Nanobody mutants against a Ferrovibrio STAS domain protein

The starting design was a 117-residue nanobody (VHH) set against the C-terminal helices and tail of a STAS domain-containing protein from Ferrovibrio, possibly one domain of it. All structures and binding outcomes here were computed, not measured.

Target: MEPFTVTKTDDATQLGLVASMDLRAAEPLLHSLHEMMAQGGKVVIDASPVERLSTPCVQILLSAAQHMEQHGIPFVVKSPSDAFVSAFDDLGLFSFLMKWPVQT

Starting binder: QVQLQESGGGLVQAGGSLRLSCKASGILLRDYMVTWYRQAPGKERELVALIIRTGNTLTVDSVKGRFTISRDNVQNTVYLEMNNLKPEDTAVYYCNAHNTRRGLRYWGQGTQVTVSS

Folding the sequences together gives this model.
């Protein structure tokens, strides 16, 4: 959990991403998302600081979002940066991103 | 030399409408993902809406149904049409053009939007 900030409320858990979501961020990201899914409740991804999002991190986020949808867990992206969106679009995955609620 | 110039801001009453423009010179906006950001006093800059090269759009939930982003490739301009404006929409609005494959990113100077109650 060291690179990411986790904030809990009564209804939600928020995961704060970091500027460089490179290959080294993939394992911590997966671990954090697994823990959040086990707790239940709404999951919020704060993507505001992201300047770089690696392909493994895109795949982990997509897989987690699909899993949460299947299990009725709300999955929300908060304040994404243009770099965050570009990472999905560069992989041809913009249509998946369009399906997620995007909050400020 | 590349320039992005925002225009169309101003003072408007709550419930009113404005259309922002981001006109580019030195680049073709059709080759970029174009994003509108906003920054209110004392707050972090936040993404509001974007349009990708294919013309698909993403709009944050707080303005969905009220704000529409569009692109005119002939005028080389991206618009943000803002309807049913609220005081919380008060901010400086910035245009960003980003092509990650070329490593190119440009910002405009911003245009002020002020929504009075």
């Amino acid at each position: 959990m060291e690179p990411f900030t986790v904030t809990k409320t009564d209804d939600a858990t928020q995961l704060g991403l970091v500027a460089s979501m490179d290959l080294r961020a993939a394992e911590p990201l997966l671990h954090s998302l697994h823990e959040m899914m086990a707790q239940g409740g709404k999951v919020v991804i704060d993507a505001s600081p992201v300047e770089r999002l690696s392909t493994p991190c895109v795949q982990i986020l997509l897989s987690a979002a699909q899993h949460m949808e299947q299990h009725g867990i709300p999955f929300v992206v908060k304040s994404p940066s243009d770099a965050f969106v570009s990472a999905f679009d560069d992989l041809g995955l913009f249509s998946f991103l369009m399906k997620w609620p995007v909050q400020t | 030399q590349v320039q992005l110039q925002e225009s169309g801001g101003g003072l408007v009453q709550a419930g009113g409408s404005l259309r922002l423009s981001c006109k580019a010179s030195g680049i073709l906006l059709r080759d970029y993902m174009v994003t509108w950001y906003r920054q209110a006093p004392g707050k972090e800059r936040e993404l509001v809406a974007l349009i990708i090269r294919t013309g698909n759009t993403l709009t944050v939930d707080s303005v969905k149904g009220r704000f529409t982003i569009s692109r005119d490739n002939v005028q080389n301009t991206v618009y943000l049409e803002m309807n049913n404006l609220k005081p919380e929409d008060t901010a400086v609005y910035y245009c960003n053009a980003h092509n990650t494959r070329r490593g190119l990113r440009y910002w405009g100077q911003g245009t002020q939007v002020t929504v009075s109650s």

Numbering is sequential along each chain, not by an antibody scheme. The binder's Met33 (CDR1), Tyr37 (framework) and CDR3 faced the target's Asp82 to Asp90 stretch. CDR2 lay against target Phe94 and its neighbors, while framework Glu46, Val60 and Asp61 met the tail. Mutations were always made in the binder, on the current lead, which was initially this design.

1. Y32F, L58A and R101K were predicted to weaken binding sharply. CDR2 Leu58 had rested on target Phe94, Leu97 and Val102, CDR3 Arg101 had hydrogen-bonded to the backbone of target Asp90, and CDR1 Tyr32 had made no steady contact. No reliable complex emerged, but alanine probably left a hydrophobic gap.

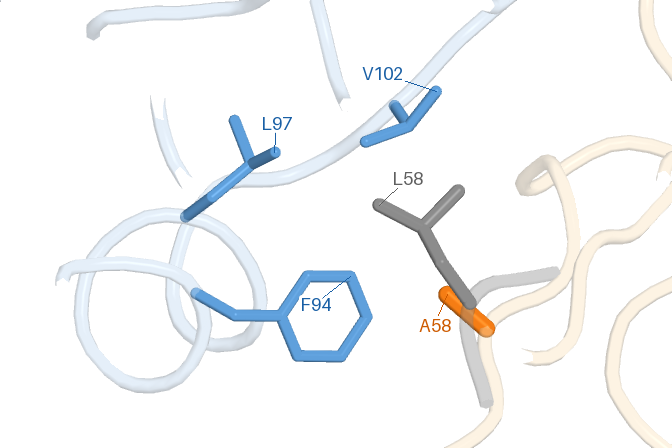
L58A overlaid on the lead's pose by target Phe94, Leu97 and Val102, with the old side chain gray, the new orange and target residues blue. These views use one predicted model apiece and draw its polar contacts as dashes; the text goes by what most predictions agree on, which may be fewer bonds.

2. Relative to the current lead, M33K with T57M seemed to disfavor complex formation. Met33 had packed against target Asp82, Val85 and Ser86. Lysine formed a salt bridge with Asp82, but binder Tyr37 lost its bond to that residue's backbone, perhaps offsetting the gain. CDR2 position 57 stayed peripheral.

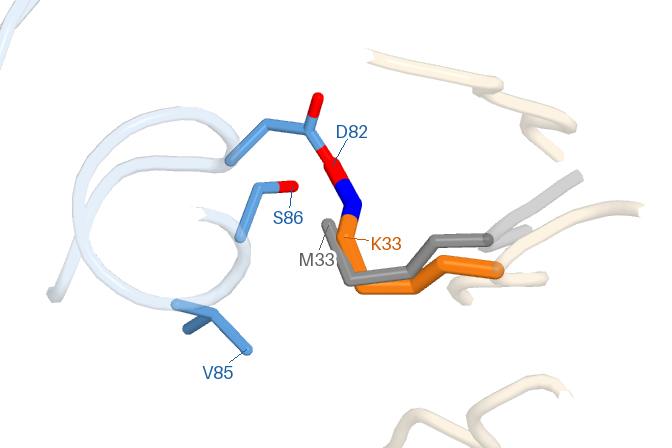
M33K beside target Asp82, Val85 and Ser86.

3. With L50N and L58V, the binder was expected to bind far less tightly. Both CDR2 leucines had touched target Phe94, and Leu50 also Val85. The mutant could not be placed reliably; polar asparagine and shorter valine presumably covered this nonpolar patch poorly.

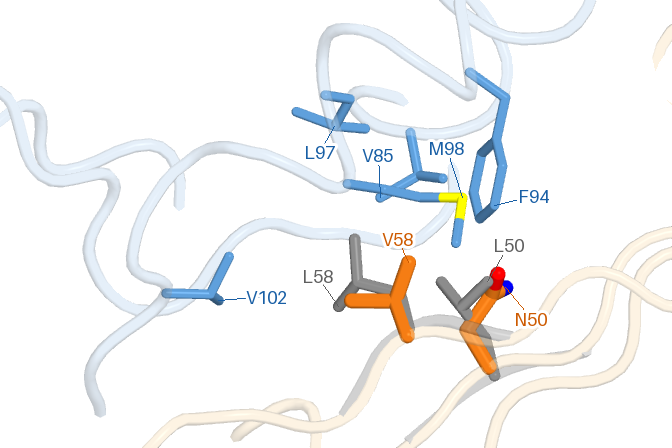
L50N and L58V overlaid on the lead's pose near target Val85, Phe94 and Leu97.

4. The binder bearing R53N and H98Y stuck to the target much worse than the current lead in the prediction. CDR3 His98 had hydrogen-bonded to target Asp82 and touched Ala83; tyrosine, possibly too bulky, only leaned on Asp82. Binder Thr100 also lost its bond to target Asp90. CDR2 position 53 made marginal contact either way.

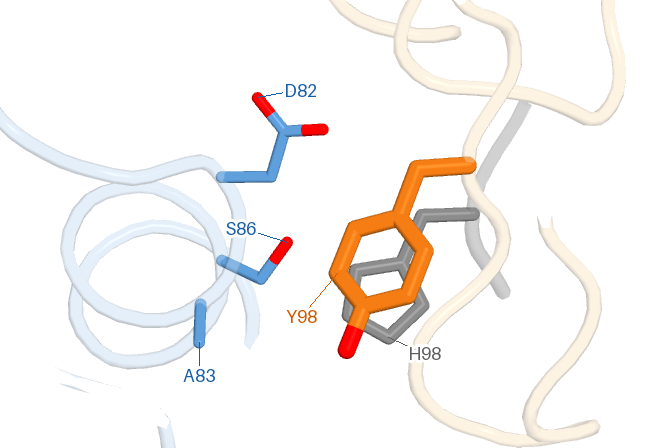
H98Y beside target Asp82, Ala83 and Ser86.

5. M33K, R53S and R101L produced much looser computed binding. Lys33 again paired with target Asp82, adding a hydrogen bond to Ser86, but Ser53 and Leu101 made no steady contact. Removing two arginines near target Asp90 plausibly cost favorable charge as well as Arg101's hydrogen bond.

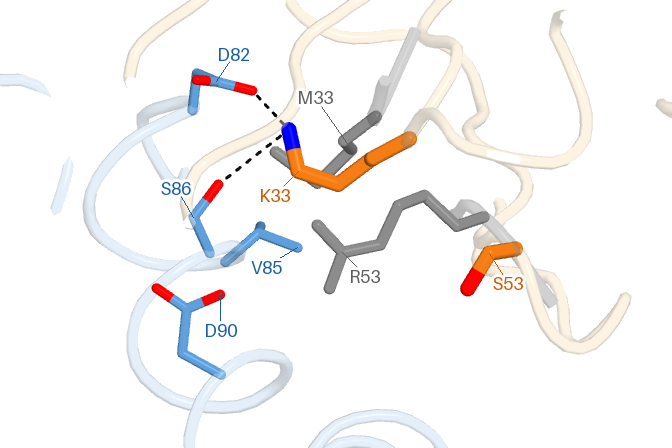
M33K and R53S with target Asp82, Val85, Ser86 and Asp90.

6. N56D and R105A were predicted to weaken binding. CDR2 position 56 still touched target Phe94, but alanine gave up CDR3 Arg105's salt bridge to target Asp82, and binder Arg101 lost its backbone bond. Both mutations made the binder more negative, which likely suited this acidic surface poorly.

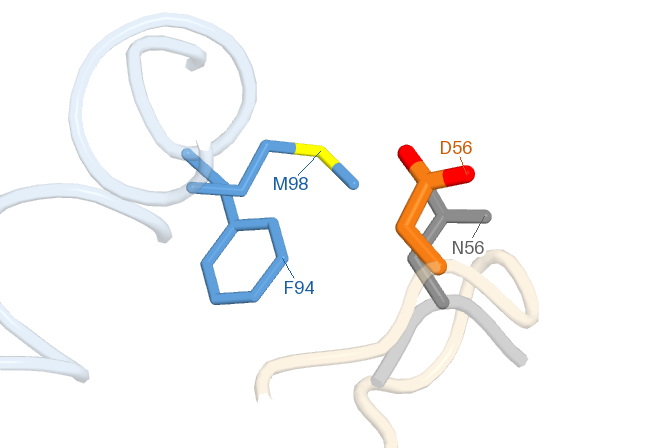
N56D beside target Phe94 and Met98.

7. I52F, N56M and N96R seemed to disfavor complex formation strongly. CDR2 Ile52 had fitted against target Asp89 and Phe94, with binder Asn56 alongside, while CDR3 Asn96 had only grazed target Asp82. Three larger side chains may have crowded the interface, though no dependable pose was available to show it.

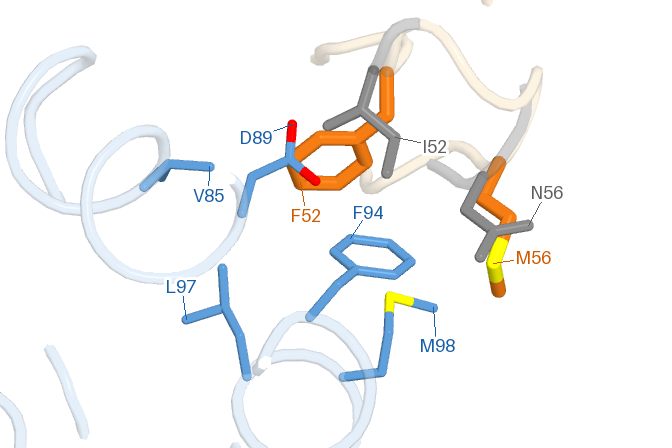
I52F and N56M near target Val85, Asp89 and Phe94.

8. With R53Y and R105I, the binder was expected to bind far less tightly. Arg53 had brushed target Asp90, and Arg105 had paired with target Asp82. The mutant's placement was uncertain, but neither uncharged replacement could supply a salt bridge.

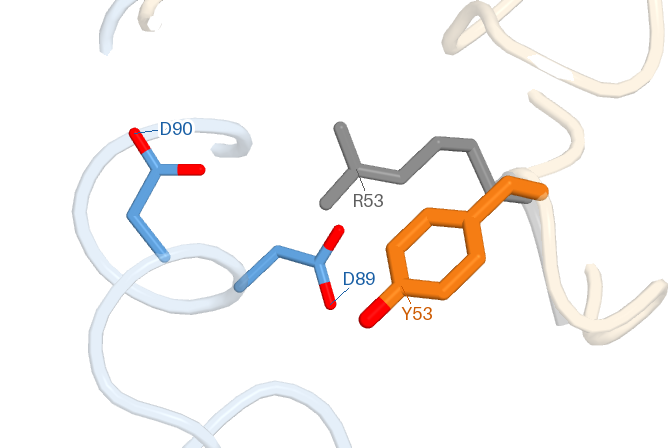
R53Y overlaid on the lead's pose near target Asp89 and Asp90.

9. The mutant bearing T35L and R105Y was modelled as sticking much worse than the current lead. CDR1 Thr35 had skimmed target Asp82, and neither new residue held a steady contact. Arg105's salt bridge and both of binder Tyr37's hydrogen bonds disappeared, suggesting that Asp82 needed polar partners.

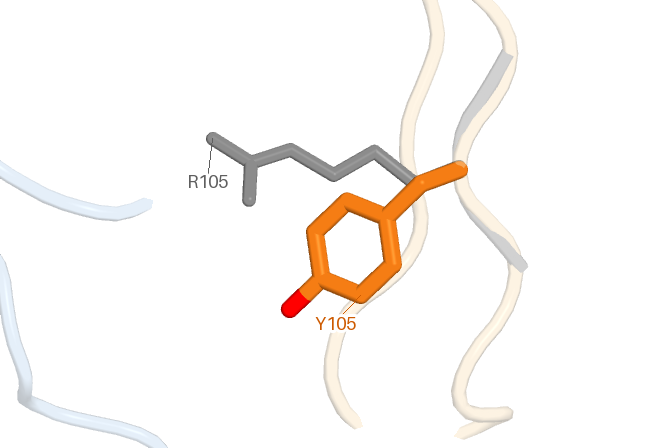
R105Y with the old binder laid onto the new pose and no target residue close enough to draw.

10. L50G, I52K and N96M produced far looser predicted binding, with no credible pose. Glycine removed the side chain that had covered target Val85 and Phe94. Lys52 might have paired with target Asp89, but it also put a charge where isoleucine had met Phe94.

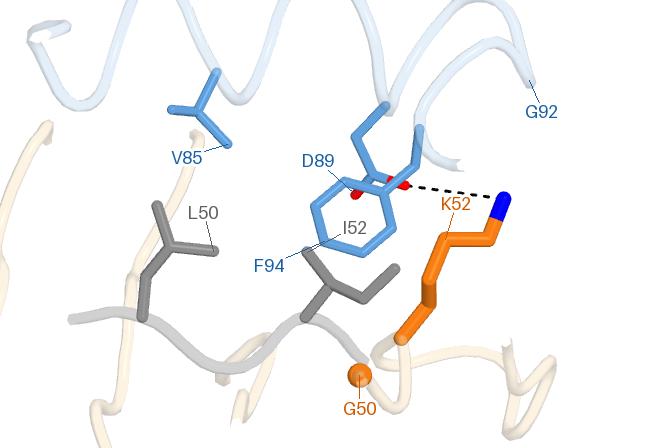
L50G and I52K near target Val85, Asp89 and Phe94.

11. L50M and T100S were predicted to weaken binding greatly. Flexible methionine kept target Val85 but lost Phe94, so hydrophobicity alone was apparently insufficient. CDR3 Thr100 had touched target Ser86 and bonded to Asp90, whereas serine only grazed them. Binder Tyr37's hydrogen bonds were also lost.

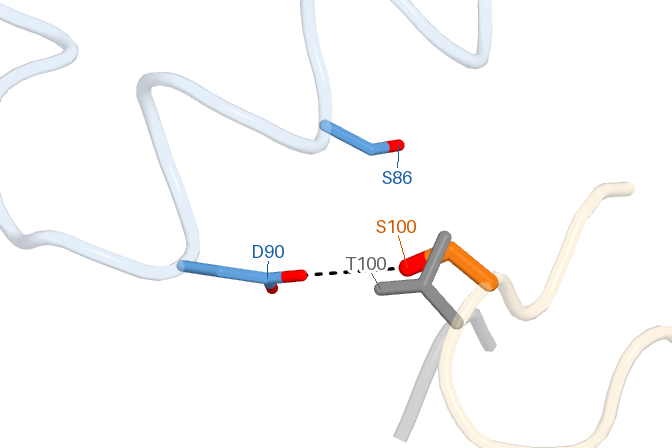
T100S beside target Ser86 and Asp90.

12. T35S, R53K and T100Q seemed to disfavor complex formation. The longer Gln100 traded the bond to target Asp90 for one to the backbone of target Glu51, perhaps a poor exchange. Ser35 stayed marginal, Lys53 had no steady contact, and binder Tyr37 lost its bond to the side chain of target Asp82.

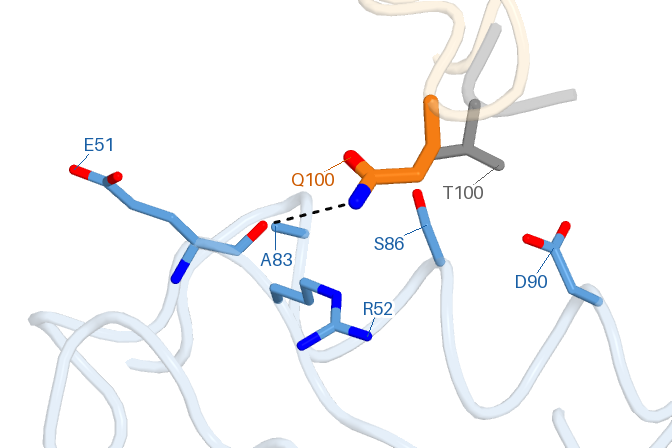
T100Q among target Glu51, Ala83, Ser86 and Asp90.

13. With R53Y, N56D and L58Q, the binder was expected to bind much less tightly. No trustworthy pose resulted. Glutamine brought a polar amide to Leu58's nonpolar site on target Phe94, Leu97 and Val102, a likely penalty, though the other two mutations could have contributed.

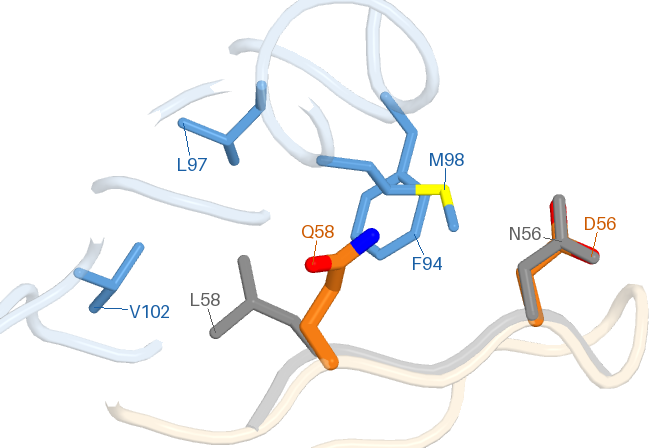
N56D and L58Q overlaid on the lead's pose near target Phe94, Leu97 and Val102.

14. The binder bearing D31N, L58A and R101K stuck far worse than the current lead in the model. Ala58 touched target Met98 instead of Phe94, Leu97 and Val102, supporting the gap suspected in mutant 1. Lys101 only skimmed target Asp90, and CDR1 position 31 remained out of contact.

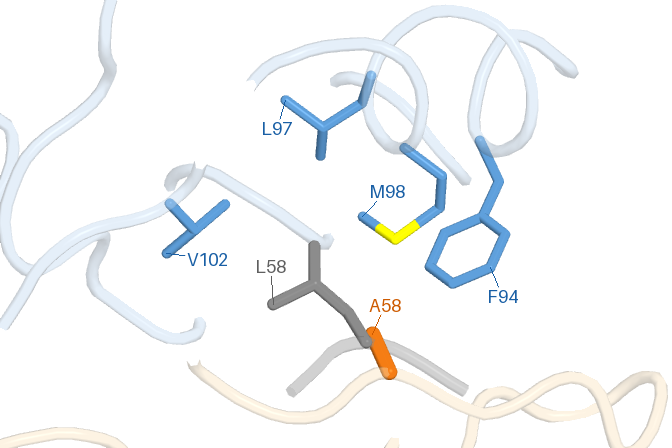
L58A beside target Phe94, Leu97, Met98 and Val102.

15. M33R and H98N produced tighter predicted binding, and this mutant became the current lead. Arg33 formed salt bridges to both target Asp82 and Asp89 and hydrogen-bonded to Ser86; lysine had reached only Asp82 of that acidic pair. Compact Asn98 kept histidine's bond to Asp82. Arginine's reach and broad charged group may have outweighed the hydrogen bonds lost at binder Tyr37 and Thr100, although neither mutation was tested alone.

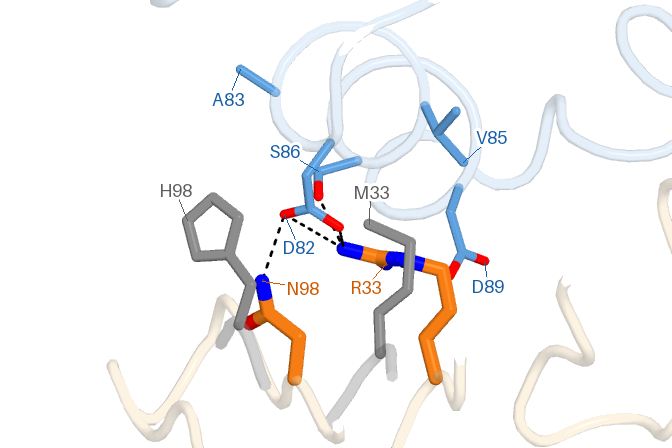
M33R and H98N with target Asp82, Ser86 and Asp89.

16. N56W, L58V and N98A were predicted to weaken binding severely against the new lead, and gave no reliable complex. Asn56 had touched target Phe94 and Met98, where tryptophan may have been too large. Valine shortened Leu58, and alanine could not keep Asn98's bond to target Asp82.

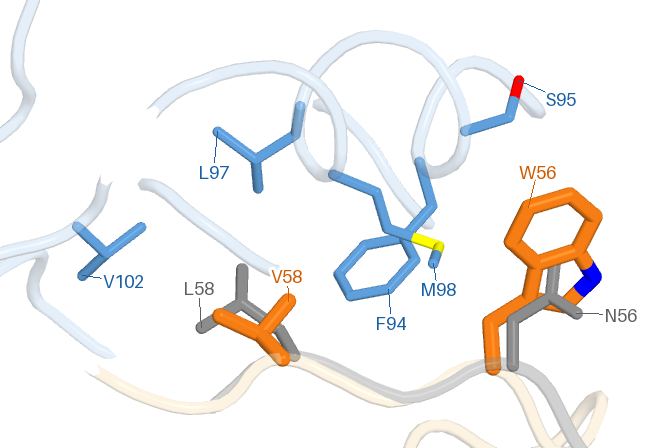
N56W and L58V near target Phe94, Leu97 and Met98.

17. L50F, N56S and T100S seemed to favor complex formation, and were carried forward. Phe50 kept leucine's contacts with target Val85 and Phe94 and added Asp82 and Ser86, suggesting that the ring filled the space better. Ser56 retained target Phe94 and Met98, while Ser100 bonded to target Asp90 instead of Ser86. Binder Arg33 swapped target Asp82 for Asp90, and Asn98 also released Asp82. T100S had appeared in the much poorer mutant 11 too, so its own effect remained unclear.

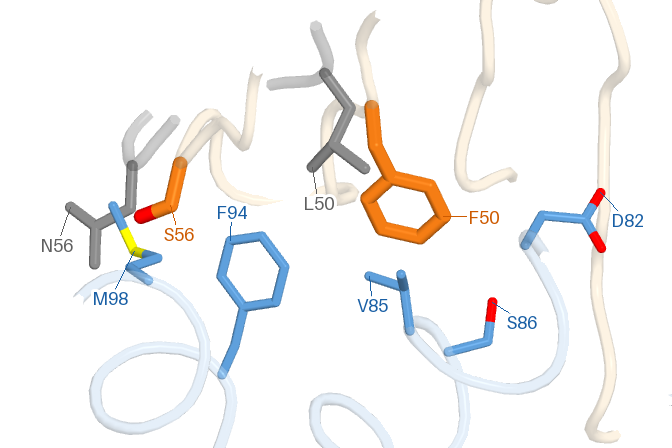
L50F and N56S with target Asp82, Val85, Ser86, Phe94 and Met98.

The best design was mutant 17, carrying M33R, L50F, N56S, H98N and T100S. It was predicted to bind far better than the start, with a confidently modelled interface.

Final binder: QVQLQESGGGLVQAGGSLRLSCKASGILLRDYRVTWYRQAPGKERELVAFIIRTGSTLTVDSVKGRFTISRDNVQNTVYLEMNNLKPEDTAVYYCNANNSRRGLRYWGQGTQVTVSS

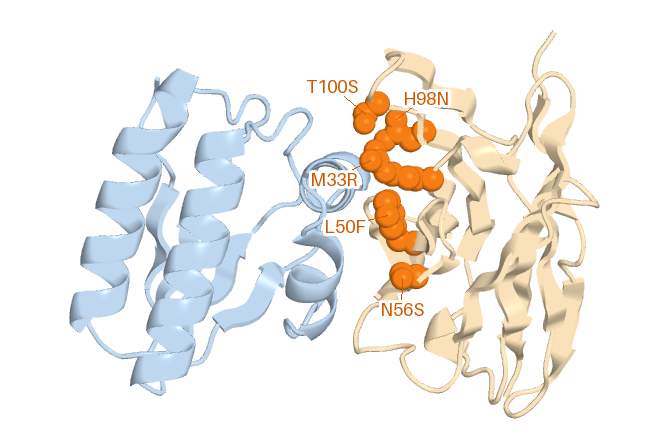
The final complex, with the target pale blue, the binder pale orange and side chains changed from the start as orange spheres.

The predictions favored a binder that served two neighboring surfaces. On the acidic helix, binder Arg33 paired with target Asp89 and Asp90, while Arg105 and Tyr37 held target Asp82. Small polar residues at binder positions 98 and 100 bonded to target Ser86 and Asp90. The hydrophobic patch around target Phe94 suited binder Phe50, Ile52 and Leu58, with a small residue at 56. Binder Glu46, Val60 and Asp61, never varied, held the target's tail, partly through a backbone hydrogen bond to Val102.

The predictions disfavored mutants with smaller or polar residues at binder positions 50 and 58, methionine at 50, lysine at 33, bulky residues at 52, 56 or 98, or replacements of Arg53, Arg101 or Arg105. Because mutations always came in groups, each of these preferences remained an inference.